# Mutating an antibody Fv against a HAD family hydrolase

The target was a HAD family hydrolase from Pseudomonadota.

Target sequence: MTIQAVIFDAFGTLMKIQDGSHPYRQLMKIGKAHGRRPRPDDASFLMKSAITLTQAAAHLGITASPEQLSTLETVLADEIAAAEAYPDGLKAVKLLQEQGIRIGVCSNLAFPYRQAVLRCYPTLDAYAFSCDLGVMKPEPAIYSWVCDQLGASPTASWMVGDSQRCDRDGPTAVGIRGFFVDRTCNNGDCPELVTFARKVLATAP

Starting Fv, numbered sequentially along each chain: VH: QVQLVQSGAEVKKPGASVKVSCKASGYTFTDHGMHWVRQAPGQGLEWMGYIYPKYGIIKYNEKFKGKATMTSDTSASTAYMELSSLRSDDTAVYYCARATPRRNFAMDYWGQGTTVTVSS VL: DIVMTQSPSTLSASVGDRVTITCKASQSVIYNVAWYQQKPGKAPKLLISDRGKLQSGVPSRFSGSGSGTEFTLTISSLQPDDFATYFCQQYDISHFTFGQGTKLEIK

All structures and binding effects here were computed, not measured, and may be mistaken.

## 1. Heavy P101K

In terms of predicted binding, heavy P101K was a large improvement over the starting design. The starting Fv could not be placed reliably on the target, whereas this variant settled with Lys101, in CDR-H3, just reaching target Asp148 and Gln149. Such light contact hardly explained the size of the gain. Removing proline may have freed the loop, and a positive charge may have suited the nearby aspartate. The mutation was carried forward.

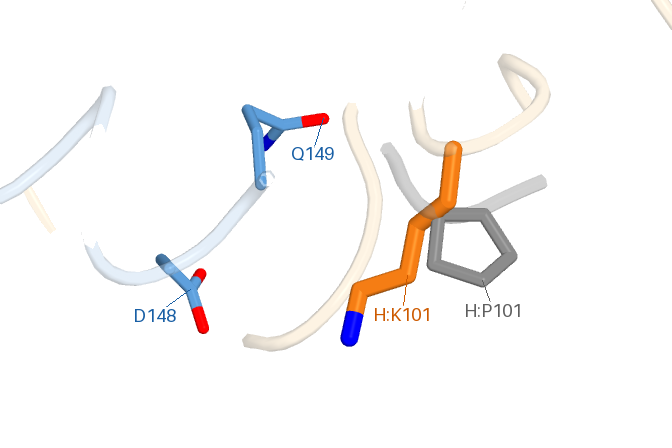
Heavy P101K, with the old side chain in gray, the new one in orange, and target Asp148 and Gln149 in blue. Throughout, dashed lines are the polar contacts of just the one model drawn; the text follows the consensus of the predictions, so the two can differ.

## 2. Heavy Y55Q

Adding heavy Y55Q was predicted to make binding much tighter. In CDR-H2, Tyr55 had rested against target Ala141, Ser144, Trp145 and Asp148, with a hydrogen bond to the Ser144 backbone. Glutamine kept the packing on the first three and hydrogen-bonded to both Ser144 and Asp148. Its slim, flexible amide probably fitted this partly polar helix better than the ring had. Although heavy Arg103 lost a hydrogen bond to the backbone of target Thr123, this variant became the best design so far.

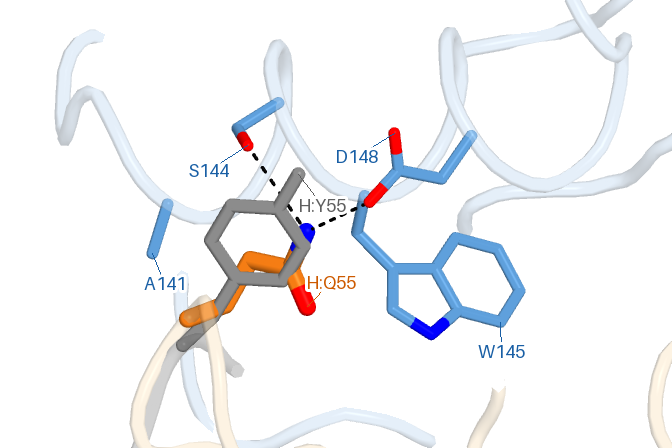
Heavy Y55Q beside target Ala141, Ser144, Trp145 and Asp148.

## 3. Heavy T30Y

The computed effect of heavy T30Y on binding, judged against the best design so far, was neutral. Thr30 in CDR-H1 had only grazed target Asp148, and tyrosine found no lasting partner, as might be expected at the rim of an interface. Elsewhere, light Tyr31 replaced heavy Arg103 against target Tyr127. The mutation was not kept.

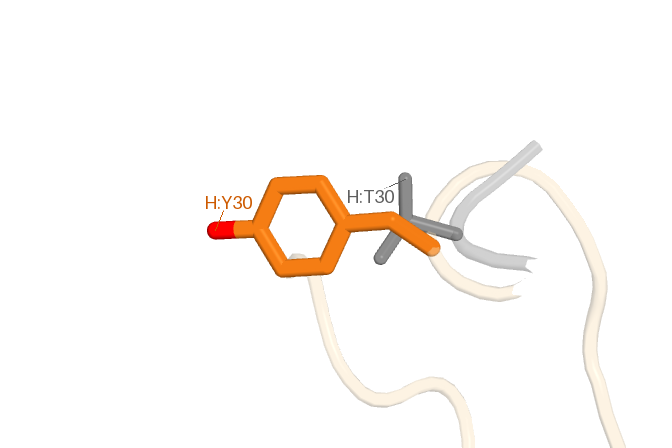
Heavy T30Y, with no target residue near enough to be drawn.

## 4. Light S94A

For modelled binding, light S94A was neither a gain nor a loss. Ser94 in CDR-L3 had lain against target Phe111, while alanine only brushed target Ala50 and Asp132. Neighboring light Ile93 took up the contact with Phe111, which may have compensated. Serine stayed.

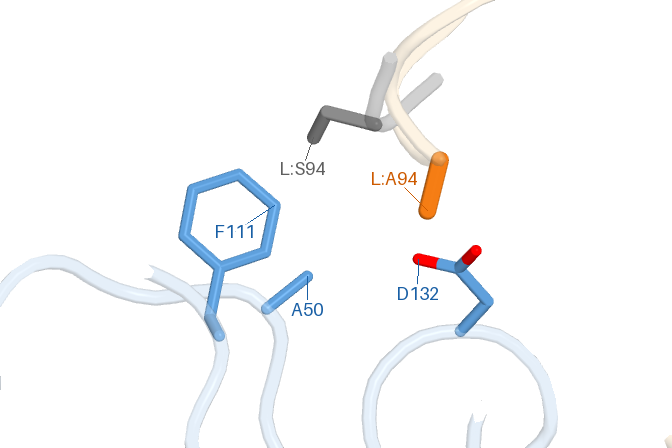
Light S94A with target Ala50, Phe111 and Asp132.

## 5. Heavy Y52I + T100L

Adding heavy Y52I + T100L was expected to weaken binding. Ile52 in CDR-H2 still met target Trp145, as tyrosine had, while Leu100 in CDR-H3 gave up threonine's faint contact with target Gln149.

Farther along CDR-H3, Arg102 lost its main-chain hydrogen bond with target Gln149, and heavy Arg103 lost its bonds to the backbones of target Pro122 and Asp125. These losses apparently outweighed new contacts from light Ile93 to target Leu133 and Trp145, and from light Ser94 to target Asp132. Neither mutation could be blamed alone, and both were dropped.

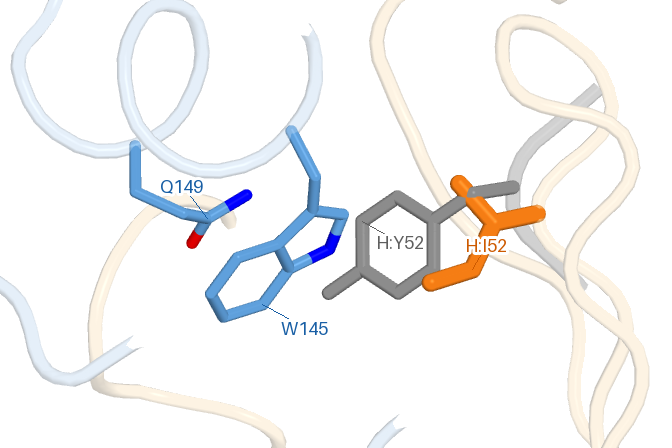
Heavy Y52I with target Trp145 and Gln149.

## 6. Heavy K101Q + R102S

Judged against the best design so far, heavy K101Q + R102S had a neutral effect on predicted binding. In CDR-H3, Gln101 stayed against target Gln149 and added a hydrogen bond to the backbone of target Asp148. Heavy Ser102 came away from the target, losing the main-chain bond with Gln149 but also ending a close approach between two positive residues, heavy Arg102 and the target's own Arg102. Gains and losses may have cancelled. The pair was not kept.

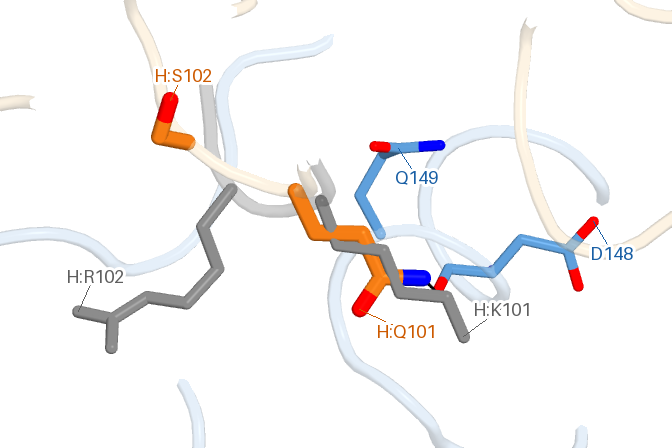
Heavy K101Q + R102S near target Asp148 and Gln149, with the old binder laid onto the new pose.

## 7. Heavy Y52D + light D92S

In terms of predicted binding, heavy Y52D + light D92S was a large step backward. Heavy Tyr52 had leaned on target Trp145, and the backbone of light Asp92, in CDR-L3, had hydrogen-bonded to target Arg114. The variant had no reliable placement, so its contacts could not be read. A small charged aspartate was plausibly a poor substitute for a ring beside tryptophan, but the two mutations were not separated. Both were discarded.

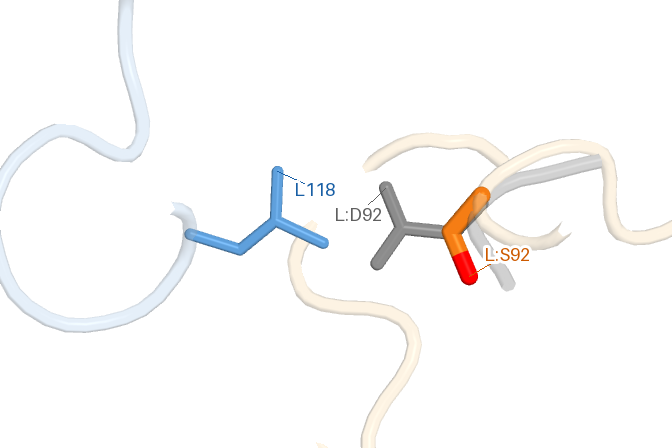
Light D92S near target Leu118, with the variant laid onto the earlier design's pose.

## 8. Light I30F + D92E

Adding light I30F + D92E made no appreciable difference to modelled binding. In CDR-L1, Phe30 extended isoleucine's contact with target Leu118 to Gln115 and Arg119. Light Glu92 kept the backbone hydrogen bond to target Arg114 and added a salt bridge with it, while light Ser94 left target Phe111. The contacts did not explain why these additions brought no benefit. Neither mutation was retained.

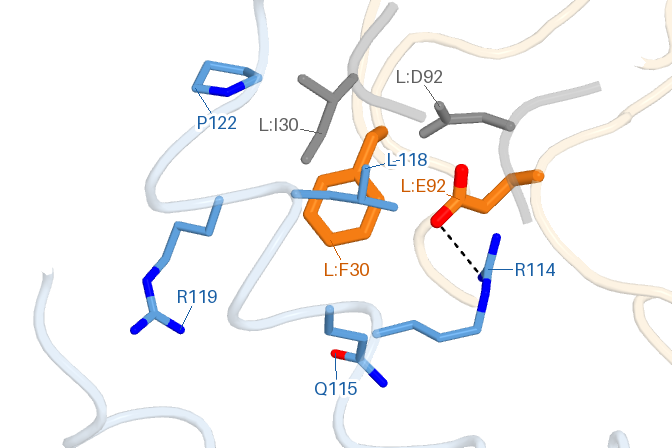
Light I30F + D92E with target Arg114, Gln115, Leu118, Arg119 and Pro122.

## 9. Heavy I57M + R103Y

The predicted effect of heavy I57M + R103Y was a reduction in binding. Met57 in CDR-H2 covered the same hydrophobic patch as isoleucine: target Leu133, Val135 and Trp145. Tyr103 in CDR-H3 remained against target Tyr127 but lacked arginine's hydrogen bonds to the backbones of target Pro122 and Asp125. Light Ser94 also slipped off target Phe111. The missing hydrogen bonds seemed the likeliest cause, though a cost from methionine could not be excluded. The pair was dropped.

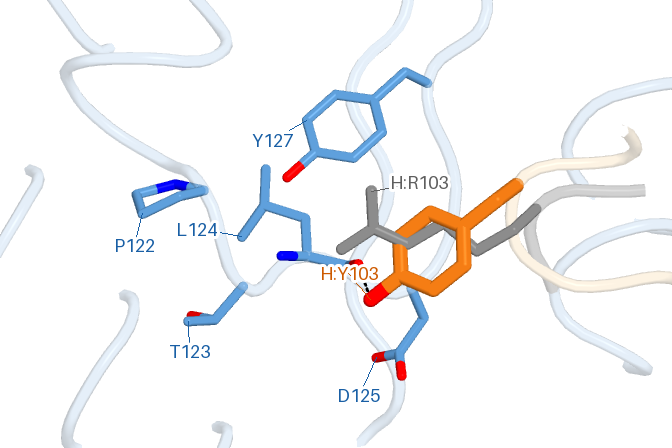
Heavy R103Y with target Pro122, Thr123, Leu124, Asp125 and Tyr127.

## 10. Heavy N104Y

Relative to the best design so far, heavy N104Y neither raised nor lowered computed binding. Asn104 in CDR-H3 had scarcely reached target Gln149, and the larger tyrosine made no consistent contact, suggesting that this side chain contributed little. Heavy Lys59 gained packing against target Asp132 without evident benefit. Asparagine stayed.

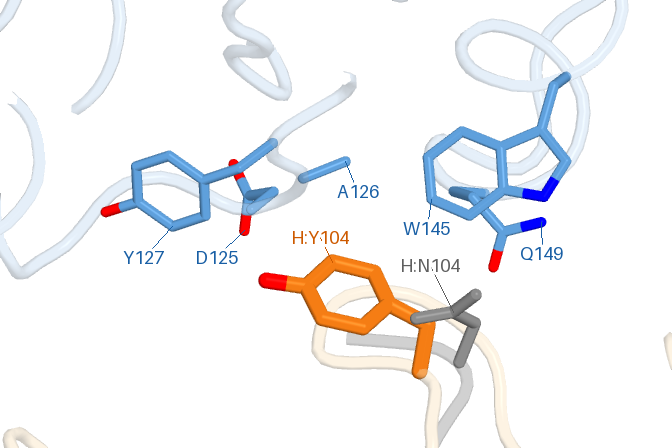
Heavy N104Y with target Asp125, Ala126, Tyr127, Trp145 and Gln149.

## 11. Heavy R102F + light I93P

Adding heavy R102F + light I93P was predicted to tighten binding. Heavy Phe102 preserved the main-chain hydrogen bond with target Gln149 and the packing against target Arg102, removed the like-charge pairing, and reached target Leu150. Unlike the serine in variant 6, it seemed to relieve repulsion without giving up contact.

In CDR-L3, Ile93 had only skimmed target Phe111 and Arg114, whereas proline sat against target Asp132 and may have stiffened the loop. Heavy Lys101 also gained packing on target Asp148 and a hydrogen bond to its backbone, and light Tyr31 met target Leu118. The credit could not be divided, and both mutations were carried forward.

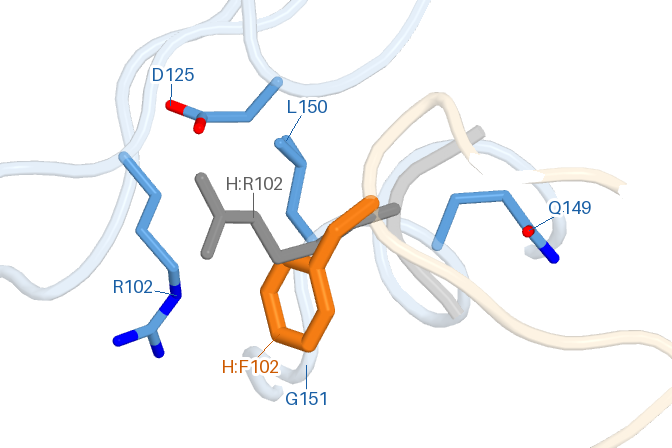
Heavy R102F with target Arg102, Asp125, Gln149, Leu150 and Gly151.

## 12. Heavy R103L

Judged against the updated design, heavy R103L reduced predicted binding. Heavy Arg103 had lain along target Asp125 and Tyr127, its main chain hydrogen-bonded to that of Asp125. Leucine made only glancing contact with these residues and target Leu124. As with tyrosine in variant 9, the main-chain bond disappeared, suggesting that arginine's long, positive side chain helped hold CDR-H3 beside the aspartate. A new hydrogen bond from light Ser94 to target Asp132 did not make up the difference, and arginine stayed.

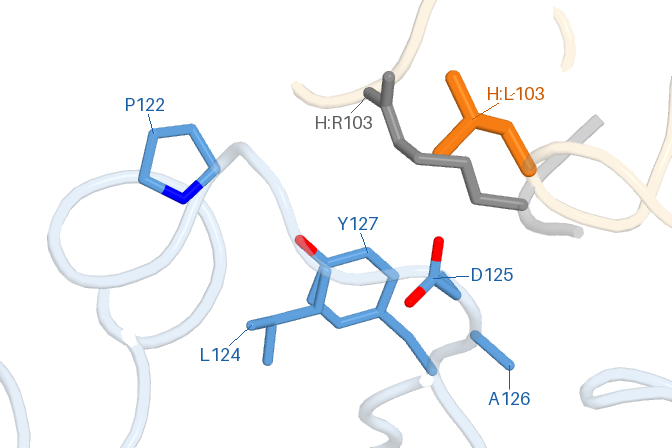
Heavy R103L with target Pro122, Leu124, Asp125, Ala126 and Tyr127.

## 13. Heavy F105L

In terms of modelled binding, heavy F105L was level with the best design so far. Both side chains at this CDR-H3 position packed against target Trp145, so hydrophobic bulk appeared sufficient without a ring. Heavy Phe102 gained contact with target Asp125 and light Tyr31 with target Phe129, while light Ser94 lost target Phe111. The mutation was not adopted.

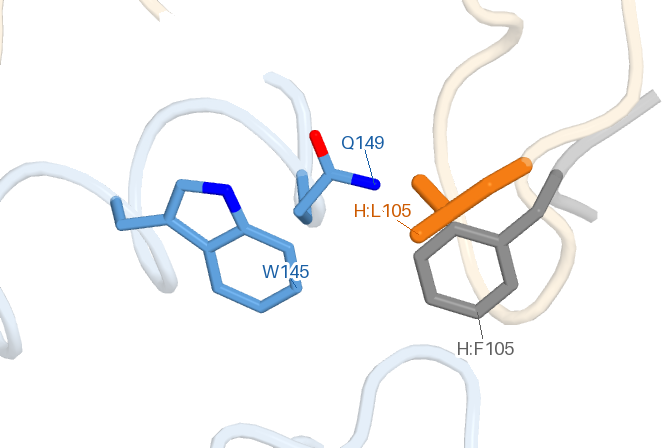
Heavy F105L beside target Trp145 and Gln149.

## 14. Heavy K59Y + K101N

Adding heavy K59Y + K101N was expected to make binding much weaker. Lys59 in CDR-H2 had made marginal contact with target Ala50, Cys131 and Asp132. Heavy Lys101 had been more engaged, lying against target Asp148 and Gln149 and hydrogen-bonding to the Asp148 backbone. No dependable complex emerged for the variant. Asparagine may have been too short, tyrosine too bulky, or the loss of two positive charges near target aspartates too costly. Both lysines stayed.

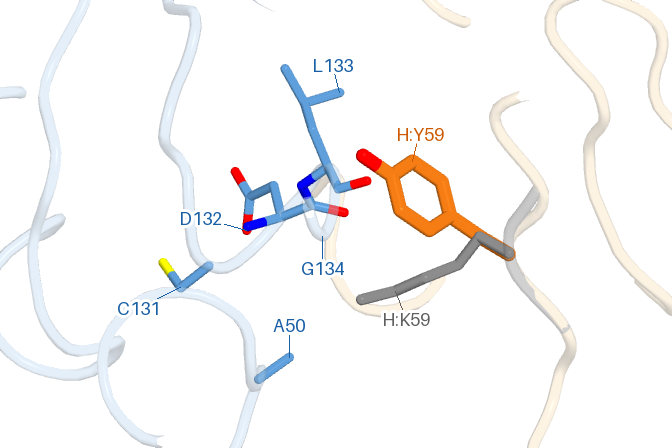
Heavy K59Y near target Ala50, Cys131, Asp132, Leu133 and Gly134, with the variant laid onto the earlier design's pose.

## 15. Light D92Q

The computed effect of light D92Q was a reduction in binding. In the best design so far, light Asp92 formed a salt bridge with target Arg114, although it also sat near negatively charged target Asp132. Neutral glutamine removed that repulsion but offered Arg114 only a hydrogen bond, and light Ser94 lost target Phe111. The salt bridge was probably worth more than the repulsion cost, consistent with glutamate being tolerated in variant 8. Aspartate was retained.

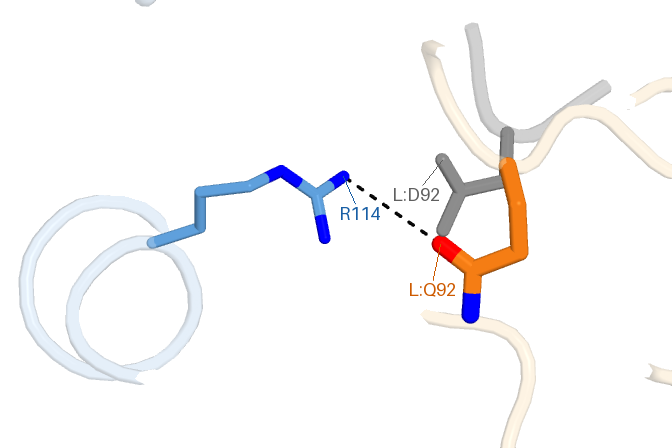
Light D92Q beside target Arg114.

## 16. Heavy Y50M

For predicted binding, heavy Y50M was neither a gain nor a loss. Tyr50 in CDR-H2 had hydrogen-bonded to the backbone of target Asp132, and methionine held no stable contact. Either that bond contributed little, or new packing between light Ile30 and target Arg114 offset its loss. The mutation was not kept.

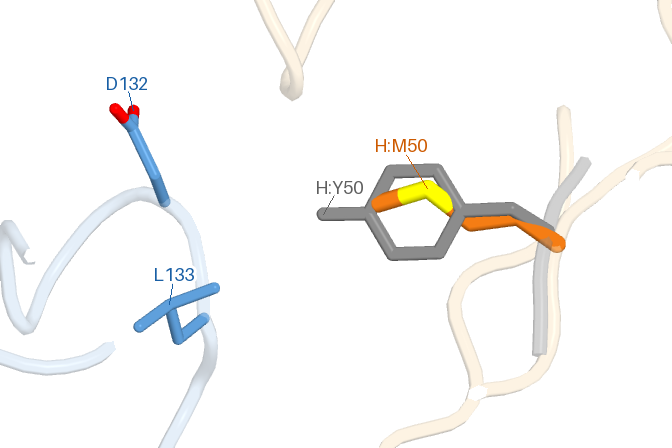
Heavy Y50M with target Asp132 and Leu133.

## 17. Heavy K101E

Adding heavy K101E was predicted to weaken binding greatly. Glutamate lost lysine's packing and hydrogen bond at target Asp148 and barely reached target Gln149. Heavy Arg103 also came off target Tyr127. Repulsion from Asp148 was a likely cause, since glutamine, similar in size but uncharged, had been tolerated as part of variant 6. Lysine stayed.

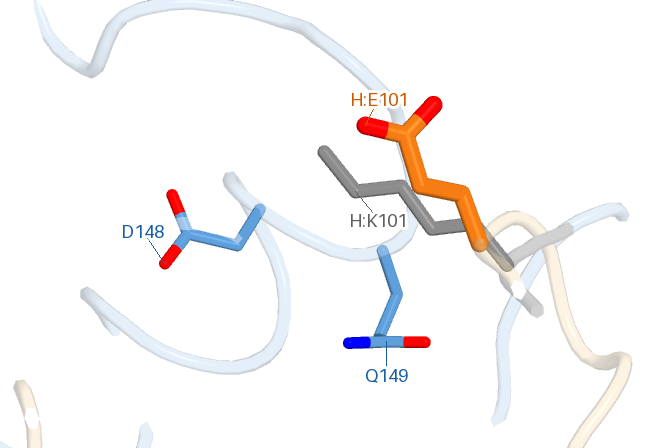
Heavy K101E beside target Asp148 and Gln149.

## The final design and what the target favored

The best design overall was variant 11, carrying heavy Y55Q + P101K + R102F and light I93P. It was predicted to bind far better than the start, with a confidently modelled interface.

Final sequence: VH: QVQLVQSGAEVKKPGASVKVSCKASGYTFTDHGMHWVRQAPGQGLEWMGYIYPKQGIIKYNEKFKGKATMTSDTSASTAYMELSSLRSDDTAVYYCARATKFRNFAMDYWGQGTTVTVSS VL: DIVMTQSPSTLSASVGDRVTITCKASQSVIYNVAWYQQKPGKAPKLLISDRGKLQSGVPSRFSGSGSGTEFTLTISSLQPDDFATYFCQQYDPSHFTFGQGTKLEIK

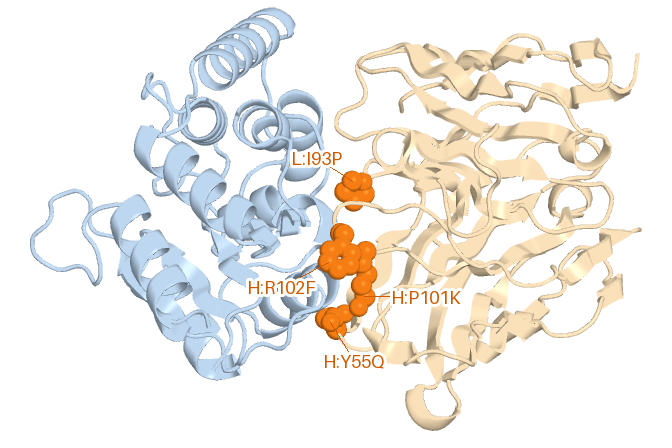
The final complex, with the target in pale blue, the binder in pale orange and side chains that differ from the start as orange spheres.

The predictions favored a heavy chain gripping the target helix around Trp145 and Asp148. Heavy Tyr52, Ile57 and Phe105 supplied hydrophobic packing on Trp145, with leucine serving equally at 105. Around Asp148, the preference was for hydrogen-bonding or positive side chains: glutamine at heavy 55 and lysine at heavy 101 each brought a large predicted gain, and heavy Lys54, never varied, formed a salt bridge.

CDR-H3 fared best with its main-chain bonds to target Gln149 and Asp125 intact and with arginine at heavy 103. Phenylalanine at heavy 102, facing target Arg102 and Leu150, was favored together with proline at light 93. Light 92 suited an acidic residue opposite target Arg114, while light Ile30 and Tyr31 covered target Leu118.

Mutations at heavy 30, 50 and 104 and light 94 changed little. The predictions argued against proline or a negative charge at heavy 101, leucine at heavy 103, and removing the charge at light 92. On the weaker evidence of paired mutations, they also favored leaving heavy Tyr52 and Lys59 alone.